Designing a nanobody against the N-terminal region of CorA: a worked series of replacements

How does a small binder hold a surface that is greasy in the middle and polar around the edge? The site here poses that problem. Two helical stretches of the target offer phenylalanine, leucine and proline side chains, which reward close, water-excluding cover. Around them lie histidine, aspartate, asparagine, glutamate and arginine, which reward well-placed polar or charged partners and penalize mismatched ones. A good binder must satisfy both at once.

The target is the magnesium and cobalt transport protein CorA from Verrucomicrobiota, a membrane protein family that carries divalent metal ions; the sequence used may be one domain of it. The binder is a nanobody, a single antibody domain that makes contact through its framework and three variable loops (CDR1, CDR2 and CDR3). Both chains are numbered sequentially from their first residue, not by an antibody scheme.

Target sequence: MIRSLAFTTQGRLHTENVETFLMPTLLSDTNLFLWIDLENPTPEESKFVLEELFHFHPLSIEDCVKASPSPKVEEFQPKDDDRFASYLFMVIHAVDYNRKDGVFGTNELNFFLGKNFLVTYHEGTLRSVALTEERAIKGTMHIARARSCGAQSSRCHRGQLQTGAG

Starting nanobody: QVQLVESGGGLVQAGGSLRLSCAASGSVNSSWIYGWYRQAPGKQRDFLAVISGDGSTRYADSVKGRFTISRDNAKNTAYLQMNSLKVEDTAVYYCAAGDTDNYDNFYWGQGTQVTVSS

Structure prediction before any mutation:
């Protein structure tokens, strides 16, 4: 499933669930911040977002779609084609409650964070991601603030990880 | 209210060139963006190119190096120069325009047919 949220520079929700053929247009507008969430994506959805839309590095894509046993943070520079300046690829293991078995499990959460975009990739439903989307829709979170996500990406992600400890 | 009218479509042989125009009328200004898209029969609409108010551009990989988007703010017109046309470029071509801060009010033309024969 692909879900998307576009935010203004003031952090207000501009558009929810953009048509896929408009995503390149919105990404070209540096006054917008686009969050694309891939929850249990099909191979076709993964290919469209990770390869066709963003052209992320093949190693990042491989680590994203295959189970990764350890968390990681890697910085990638774009090719000389003007698509995106750079991005951080991150893998985090979030703790979440498995309602079916009544026990805590862990889920791999993958992030691709660039100047004006965030792509999240996860299998299964993560409470921390769902809650963050709800807050962003209600206007209670600023994802597009220049001072926060570029320099403070670990704080943003650590806040999301701590919700899983409940 | 804004209206967009595409023109310049037609029949062309593979390897040929066409130039599409998108004339905007109504309450447009130089900060608006223009985009070109296309839809082949039975397929989803595809992004081709966009030009922002500051003149910056973005292209789909399938057309990069062959197609060039441009704009003339005095005429409120965007252009798509299409070179080295292939049979796979056969589609209805659509222009869209709107404010960068309000994609809910993205205006669309009715489309112009481009047919590339081998």
């Amino acid at each position: 499933m692909i879900r998307s949220l576009a935010f203004t520079t003031q952090g207000r929700l501009h558009t929810e669930n953009v048509e896929t053929f408009l995503m390149p247009t919105l990404l070209s507008d540096t006054n917008l911040f686009l969050w694309i969430d891939l929850e249990n994506p099909t191979p076709e959805e993964s290919k469209f977002v990770l390869e066709e839309l963003f052209h992320f590095h093949p190693l990042s894509i491989e680590d994203c779609v295959k189970a990764s046993p350890s968390p990681k943070v890697e910085e990638f520079q774009p090719k000389d084609d003007d698509r995106f300046a750079s991005y951080l690829f991150m893998v985090i293991h979030a703790v979440d409650y498995n309602r079916k078995d009544g026990v805590f499990g862990t889920n791999e959460l993958n992030f691709f964070l660039g100047k004006n975009f965030l792509v999240t990739y996860h299998e299964g439903t993560l409470r921390s991601v769902a809650l963050t989307e709800e807050r962003a829709i209600k206007g209670t979170m600023h994802i597009a603030r220049a001072r926060s996500c570029g320099a403070q990406s670990s704080r943003c992600h650590r806040g999301q990880l701590q919700t899983g400890a409940g | 209210q804004v209206q967009l009218v595409e023109s310049g479509g037609g029949l062309v042989q593979a390897g040929g060139s066409l130039r599409l125009s998108c004339a905007a009328s109504g309450s447009v200004n130089s900060s608006w963006i223009y985009g070109w898209y296309r839809q082949a029969p039975g397929k989803q609409r595809d992004f081709l190119a966009v030009i922002s108010g500051d003149g910056s551009t973005r292209y789909a990989d399938s057309v990069k190096g062959r197609f060039t988007i441009s704009r003339d703010n005095a005429k409120n017109t965007a252009y798509l120069q299409m070179n080295s046309l292939k049979v796979e470029d056969t589609a209805v071509y659509y222009c869209a325009a709107g404010d960068t801060d309000n994609y809910d009010n993205f205006y669309w033309g009715q489309g112009t047919q481009v047919t590339v024969s081998s």

Every structure and every outcome below is computed; nothing has been tested at the bench.

In the starting model, the binder's framework residues Tyr37, Arg45 and Trp108 cover target Phe21, with Tyr37 and Trp108 also reaching Leu22. Binder Phe47 and Arg58 lie against target Pro24, and binder Asp61 forms a salt bridge with target Arg83. The CDR3 loop runs past target His14, Leu26 and Asp29. This design is the first reference. Each round tries one or more replacements on the current reference.

1. What happens at the edge of CDR2 with Arg58→Gln? Prediction: the variant is far less likely to bind, by the model, and the reference stays. Arg58 lies against target Pro24, while the model finds no dependable placement for Gln58. Glutamine is polar but shorter and uncharged, so it probably cannot replace arginine's long reach here.

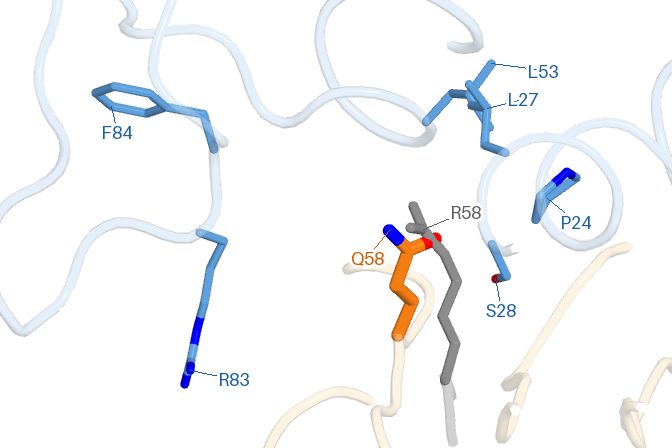
Close-up of Arg58→Gln, with the old side chain in gray, the new one in orange and target residues, including Pro24, Leu53 and Arg83, in blue. Dashes in these pictures mark polar contacts in a single prediction; the description keeps to bonds found in a majority of the models.

2. Does a charge help in the middle of CDR3, with Asn102→Glu? Prediction: the replacement is predicted to boost binding, and it becomes part of the reference. Asn102 only grazes target His14; Glu102 grazes His14 and Thr8. Nearby, binder Ile33 now rests on target Asp29, and binder Asp101 hydrogen-bonds to target Asn31. A negative charge near a histidine may be mildly favorable, though contacts this light leave the reason uncertain.

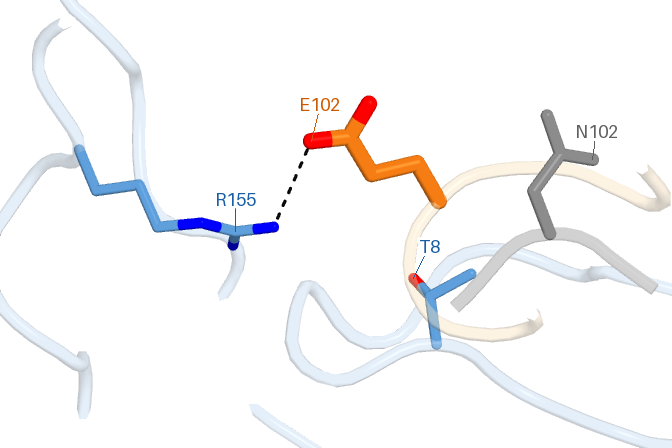
Close-up of Asn102→Glu, with the old binder laid onto the new pose and target Thr8 and Arg155 drawn.

3. Can CDR3 take a larger, aromatic side chain through Thr100→His? Prediction: this variant scores far below the reference, which is kept. Thr100 sits against target Leu26, Asp29 and Leu32 and hydrogen-bonds to Asp29. With His100 the model gives no trustworthy arrangement. Histidine could in principle also bond to an aspartate, so the likelier difficulty is its bulk among the neighbors this loop has now.

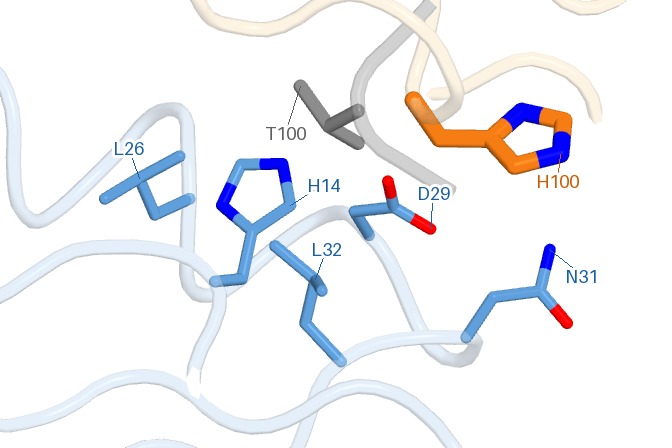
Close-up of Thr100→His, with target His14, Leu26, Asp29, Asn31 and Leu32 drawn.

4. In CDR2, what does one polar side chain exchanged for another do, as in Ser52→Asn? Prediction: the variant is expected to be a much weaker binder, so the reference is unchanged. The side chain of Ser52 hydrogen-bonds to the backbone of target Ser28. Asn52 has no reliable modelled position. Because asparagine can also hydrogen-bond, its extra size is the more plausible obstacle.

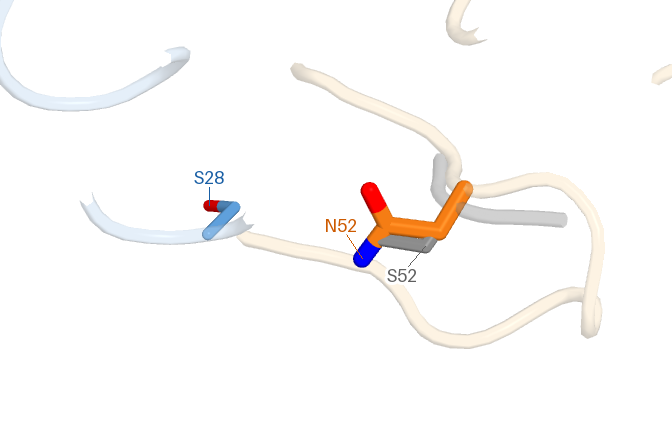
Close-up of Ser52→Asn, with target Ser28 drawn.

5. What if both CDR2 contacts and the CDR3 tip change together, through Ser52→Glu, Arg58→Leu and Glu102→Pro? Prediction: the triple replacement is predicted to diminish binding sharply, and the reference holds. Three things are at stake: the bond from Ser52 to the backbone of target Ser28, the cover that Arg58 gives Pro24 along with its side-chain bond to the backbone of Leu53, and the light touch of Glu102 on Thr8 and His14. None of the new side chains is placed with confidence. Leucine cannot make arginine's hydrogen bond, which may contribute, but the round does not show which replacement does the harm.

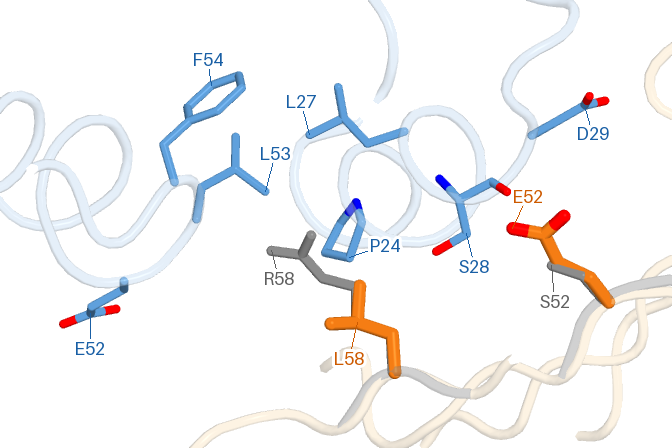
Close-up of Arg58→Leu and Ser52→Glu, with the variant laid onto the earlier design's pose and target Pro24, Ser28, Glu52 and Leu53 among the residues drawn.

6. How does CDR3 respond to a slightly smaller residue and a reversed charge, Thr100→Ser with Glu102→Arg? Prediction: the pair scores far below the reference, which carries on as it was. Thr100 contributes contacts with target Leu26 and Leu32 and a hydrogen bond to Asp29; Glu102 only brushes Thr8 and His14. Neither new residue gets a dependable position. Serine keeps the hydroxyl but loses a methyl group, and arginine puts positive charge near a histidine. Either could hurt, and the two effects cannot be separated here.

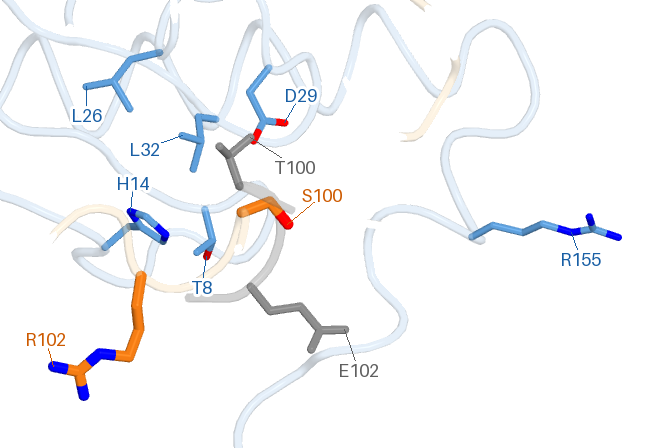
Close-up of Thr100→Ser and Glu102→Arg, with target Thr8, His14, Asp29 and Leu32 among the residues drawn.

7. Does the aromatic ring near the CDR3 tip matter, as tested by Tyr103→Ser? Prediction: the variant is less likely to bind, by the model, and is not carried forward. Yet Tyr103 makes only slight contact with target His14, and Ser103 does the same. The one visible loss is elsewhere, where binder Thr100 no longer rests against target Asp29. The contacts therefore explain little of this result.

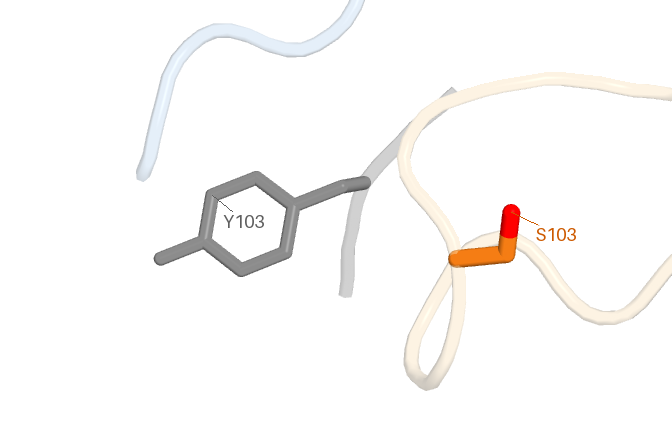
Close-up of Tyr103→Ser, with the old binder laid onto the new pose and no target residue close enough to be drawn.

8. What do two changes at opposite ends of CDR3 bring, Gly98→Ile and Asp104→Ser? Prediction: the pair is expected to be a stronger binder, and both replacements join the reference. Gly98 has no steady contact, whereas Ile98 rests on target Thr25. Ser104 keeps the backbone bond to target His14 and adds a hydrogen bond to Asp29 and contact with Leu32. The whole pose shifts: the backbone of Glu102 now bonds to target Arg12, while Thr100 gives up its contacts with Asp29 and Asp101 its bond to Asn31. Removing a negative charge close to target Asp29 probably helps, but the two replacements share the credit.

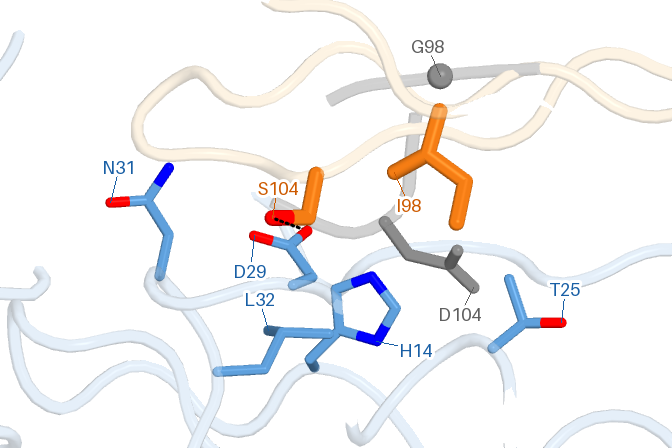
Close-up of Asp104→Ser and Gly98→Ile, with the old binder laid onto the new pose and target His14, Thr25, Asp29, Asn31 and Leu32 drawn.

9. What if CDR1 and CDR3 change together, with Ile33→Pro, Ile98→Leu and Thr100→His? Prediction: the trio scores above the reference and replaces it. Pro33 keeps contact with target Asp29 but not Ser28. Leu98 covers Thr25, Leu26 and Asp29, where Ile98 covered only Thr25. Thr100 had a backbone bond to Asn31; His100 hydrogen-bonds to Asp29 and lies against Asp29, Asn31 and Leu32. The pose shifts again, and binder Arg58 gains a bond to the backbone of Glu52 and contact with Leu53, while contacts with Arg12 are lost. The histidine that did badly alone in round 3 now has different neighbors, which may be why it is accommodated. No single replacement can claim the gain.

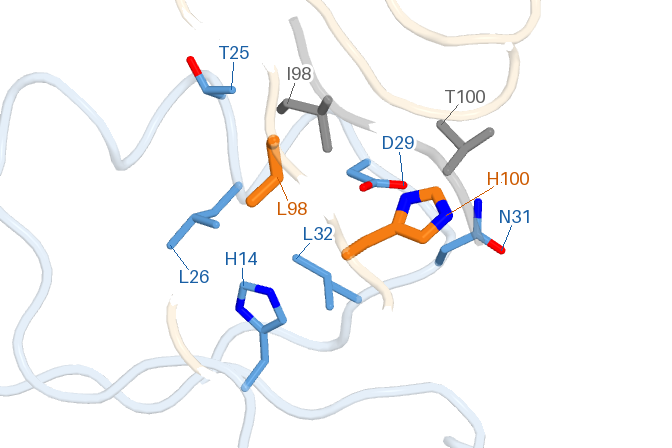
Close-up of Ile98→Leu and Thr100→His, with target His14, Thr25, Leu26, Asp29, Asn31 and Leu32 drawn.

10. Can CDR2 be trimmed while CDR3 gains a ring, by Val50→Ala and Asp99→Tyr? Prediction: the pair is predicted to diminish binding, so the reference remains. Both positions keep their direct contacts: residue 50 still touches target Thr25, and the backbone of residue 99 still bonds to His14. The losses lie elsewhere, as binder Phe47 leaves Phe21 and Arg58 leaves Glu52 and Leu53. Some contacts appear in exchange, including Pro33 with Thr25 and Ser28. Alanine's smaller size may loosen the fit, but the pairing hides each share.

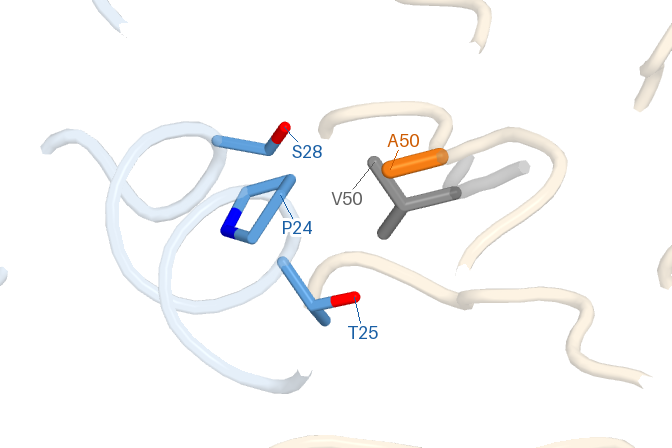
Close-up of Val50→Ala, with target Pro24, Thr25 and Ser28 drawn.

11. What does a flexible positive charge do in place of the ring, with Tyr103→Lys? Prediction: the variant scores level with the reference, which is kept. Tyr103 lies against target Leu13 and His14; Lys103 keeps only His14. Meanwhile the side chain of binder Ser104 gains a bond to the backbone of His14. The small loss and small gain may simply offset each other.

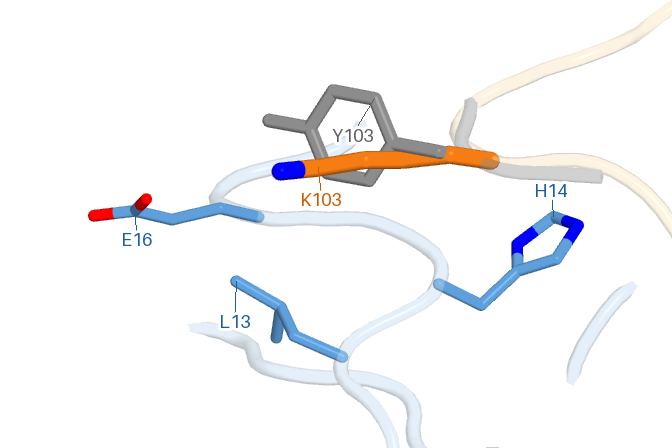
Close-up of Tyr103→Lys, with target Leu13, His14 and Glu16 drawn.

12. How much chemistry can CDR3 exchange at once, with Leu98→Arg, His100→Tyr and Asp101→Asn? Prediction: the triple variant is expected to be a far weaker binder, and the reference stands. Leu98 covers target Thr25, Leu26 and Asp29; His100 bonds to Asp29 and touches Asn31 and Leu32; Asp101 only skims Arg12 and His14. The model commits to no placement for the new residues. A charged arginine is a poor substitute for leucine's greasy contact with Leu26, a likely but unproven part of the drop.

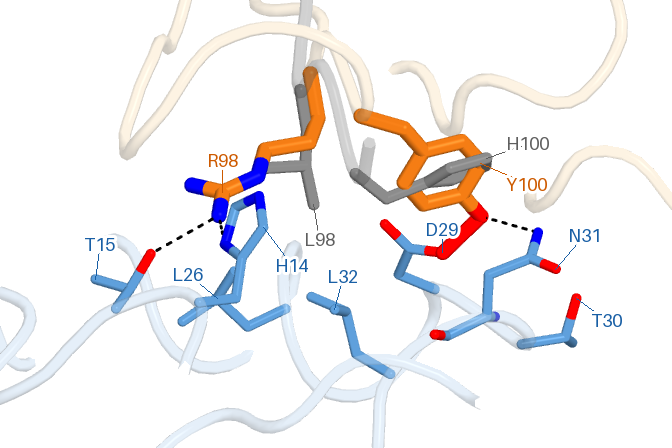
Close-up of Leu98→Arg and His100→Tyr, with target Thr25's neighbor Leu26, and His14, Asp29, Asn31 and Leu32, among the residues drawn.

13. Do smaller polar residues serve in CDR3, through Asp99→Ser and His100→Asn? Prediction: the pair is less likely to bind, by the model, and the reference is unchanged. Asp99 had a backbone bond to target His14, while Ser99 merely skims Asp29. His100 held Asp29 and covered Leu32; Asn100 bonds to Asn31 instead. Binder Glu102 and Tyr103 also let go of His14. Asparagine's smaller side chain probably covers less of the surface, though the round does not isolate it.

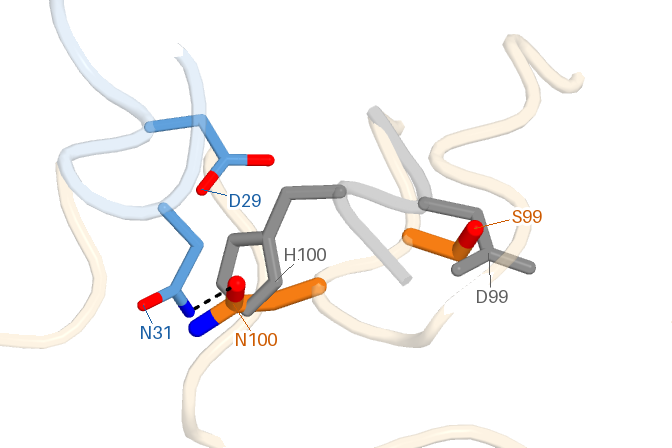
Close-up of His100→Asn and Asp99→Ser, with the old binder laid onto the new pose and target Asp29 and Asn31 drawn.

14. Does the shape of a greasy side chain matter at the start of CDR3, with Leu98→Ile? Prediction: there is no real difference from the reference, which stays in place. Ile98 still covers target Thr25 and Leu26 but drops Asp29, while binder Phe106 picks up Thr15. The two side chains are equally greasy and the same size, which fits the even result.

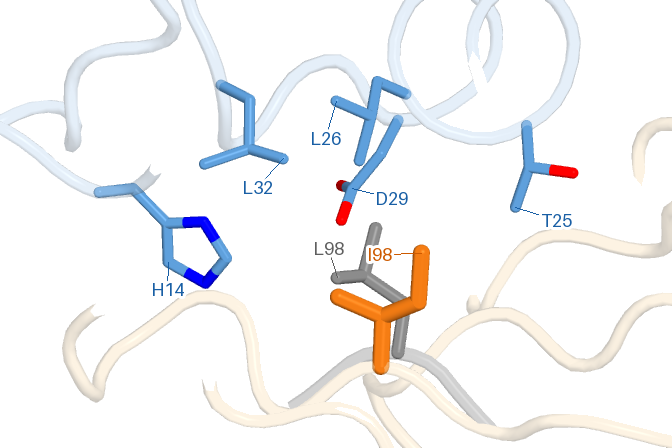
Close-up of Leu98→Ile, with target His14, Thr25, Leu26, Asp29 and Leu32 drawn.

15. What if the side chain near the CDR3 tip is removed altogether, with Tyr103→Gly? Prediction: the variant is expected to bind about as well as the reference, which is not replaced. Gly103 loses the contacts with target Leu13 and His14, and the backbone bond between Ser104 and His14 goes too. In return, binder Val50 reaches Ser28, Leu98 reaches Leu32 and Asn105 reaches His14. These new contacts may make up for the lost ones.

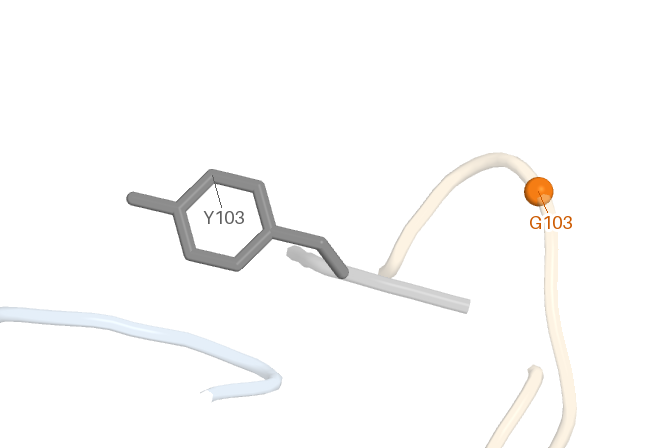
Close-up of Tyr103→Gly, with the old binder laid onto the new pose and no target residue close enough to be drawn.

The overall best is therefore the design from round 9. It carries Ile33→Pro, Gly98→Leu, Thr100→His, Asn102→Glu and Asp104→Ser relative to the start. It is far more likely to bind than the starting design, by the model, and its interface is modelled with confidence.

Final nanobody: QVQLVESGGGLVQAGGSLRLSCAASGSVNSSWPYGWYRQAPGKQRDFLAVISGDGSTRYADSVKGRFTISRDNAKNTAYLQMNSLKVEDTAVYYCAALDHDEYSNFYWGQGTQVTVSS

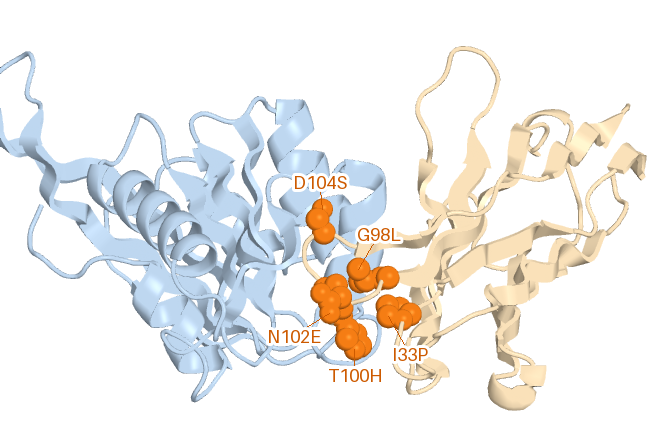
The whole final complex, with the target in pale blue, the binder in pale orange and the side chains that differ from the start shown as orange spheres.

What does this target want from a binder? The predictions favor a greasy, aromatic base: framework Tyr37, Phe47 and Trp108 over target Phe21, Leu22 and Pro24, with Phe106 from CDR3 beside them. These residues were never varied, so their importance is inferred from contacts alone. The same holds for the salt bridge between Asp61 and target Arg83, and for Lys64, whose like charge near Arg83 is a possible weakness.

In CDR2, the predictions favor keeping Arg58, which spans Pro24, Glu52 and Leu53, and small Ser52, which reaches the Ser28 backbone. Glutamine at 58 and asparagine at 52 each did badly alone. Val50 is best left in place, though alanine was tried only alongside another replacement.

In CDR3, position 98 suits a greasy leucine or isoleucine over Thr25 and Leu26; arginine fared badly there, but in company. Position 100 suits histidine beside Asp29, provided the surrounding loop accommodates it: histidine failed in the earlier loop, and tyrosine and asparagine did poorly later in combinations. Glutamate is favored over asparagine at 102, while serine at 104 and proline at 33 arrived in winning groups and have no separate proof. Asp99 is also worth keeping, with the same doubt. Position 103 looks tolerant in the final setting, where lysine and glycine changed little, although serine lowered the prediction in an earlier one.

Above all, the predictions advise against shortening or enlarging the CDR2 contacts, against putting charge where leucine covers the greasy patch, and against assuming that a replacement judged in one loop will behave the same in another.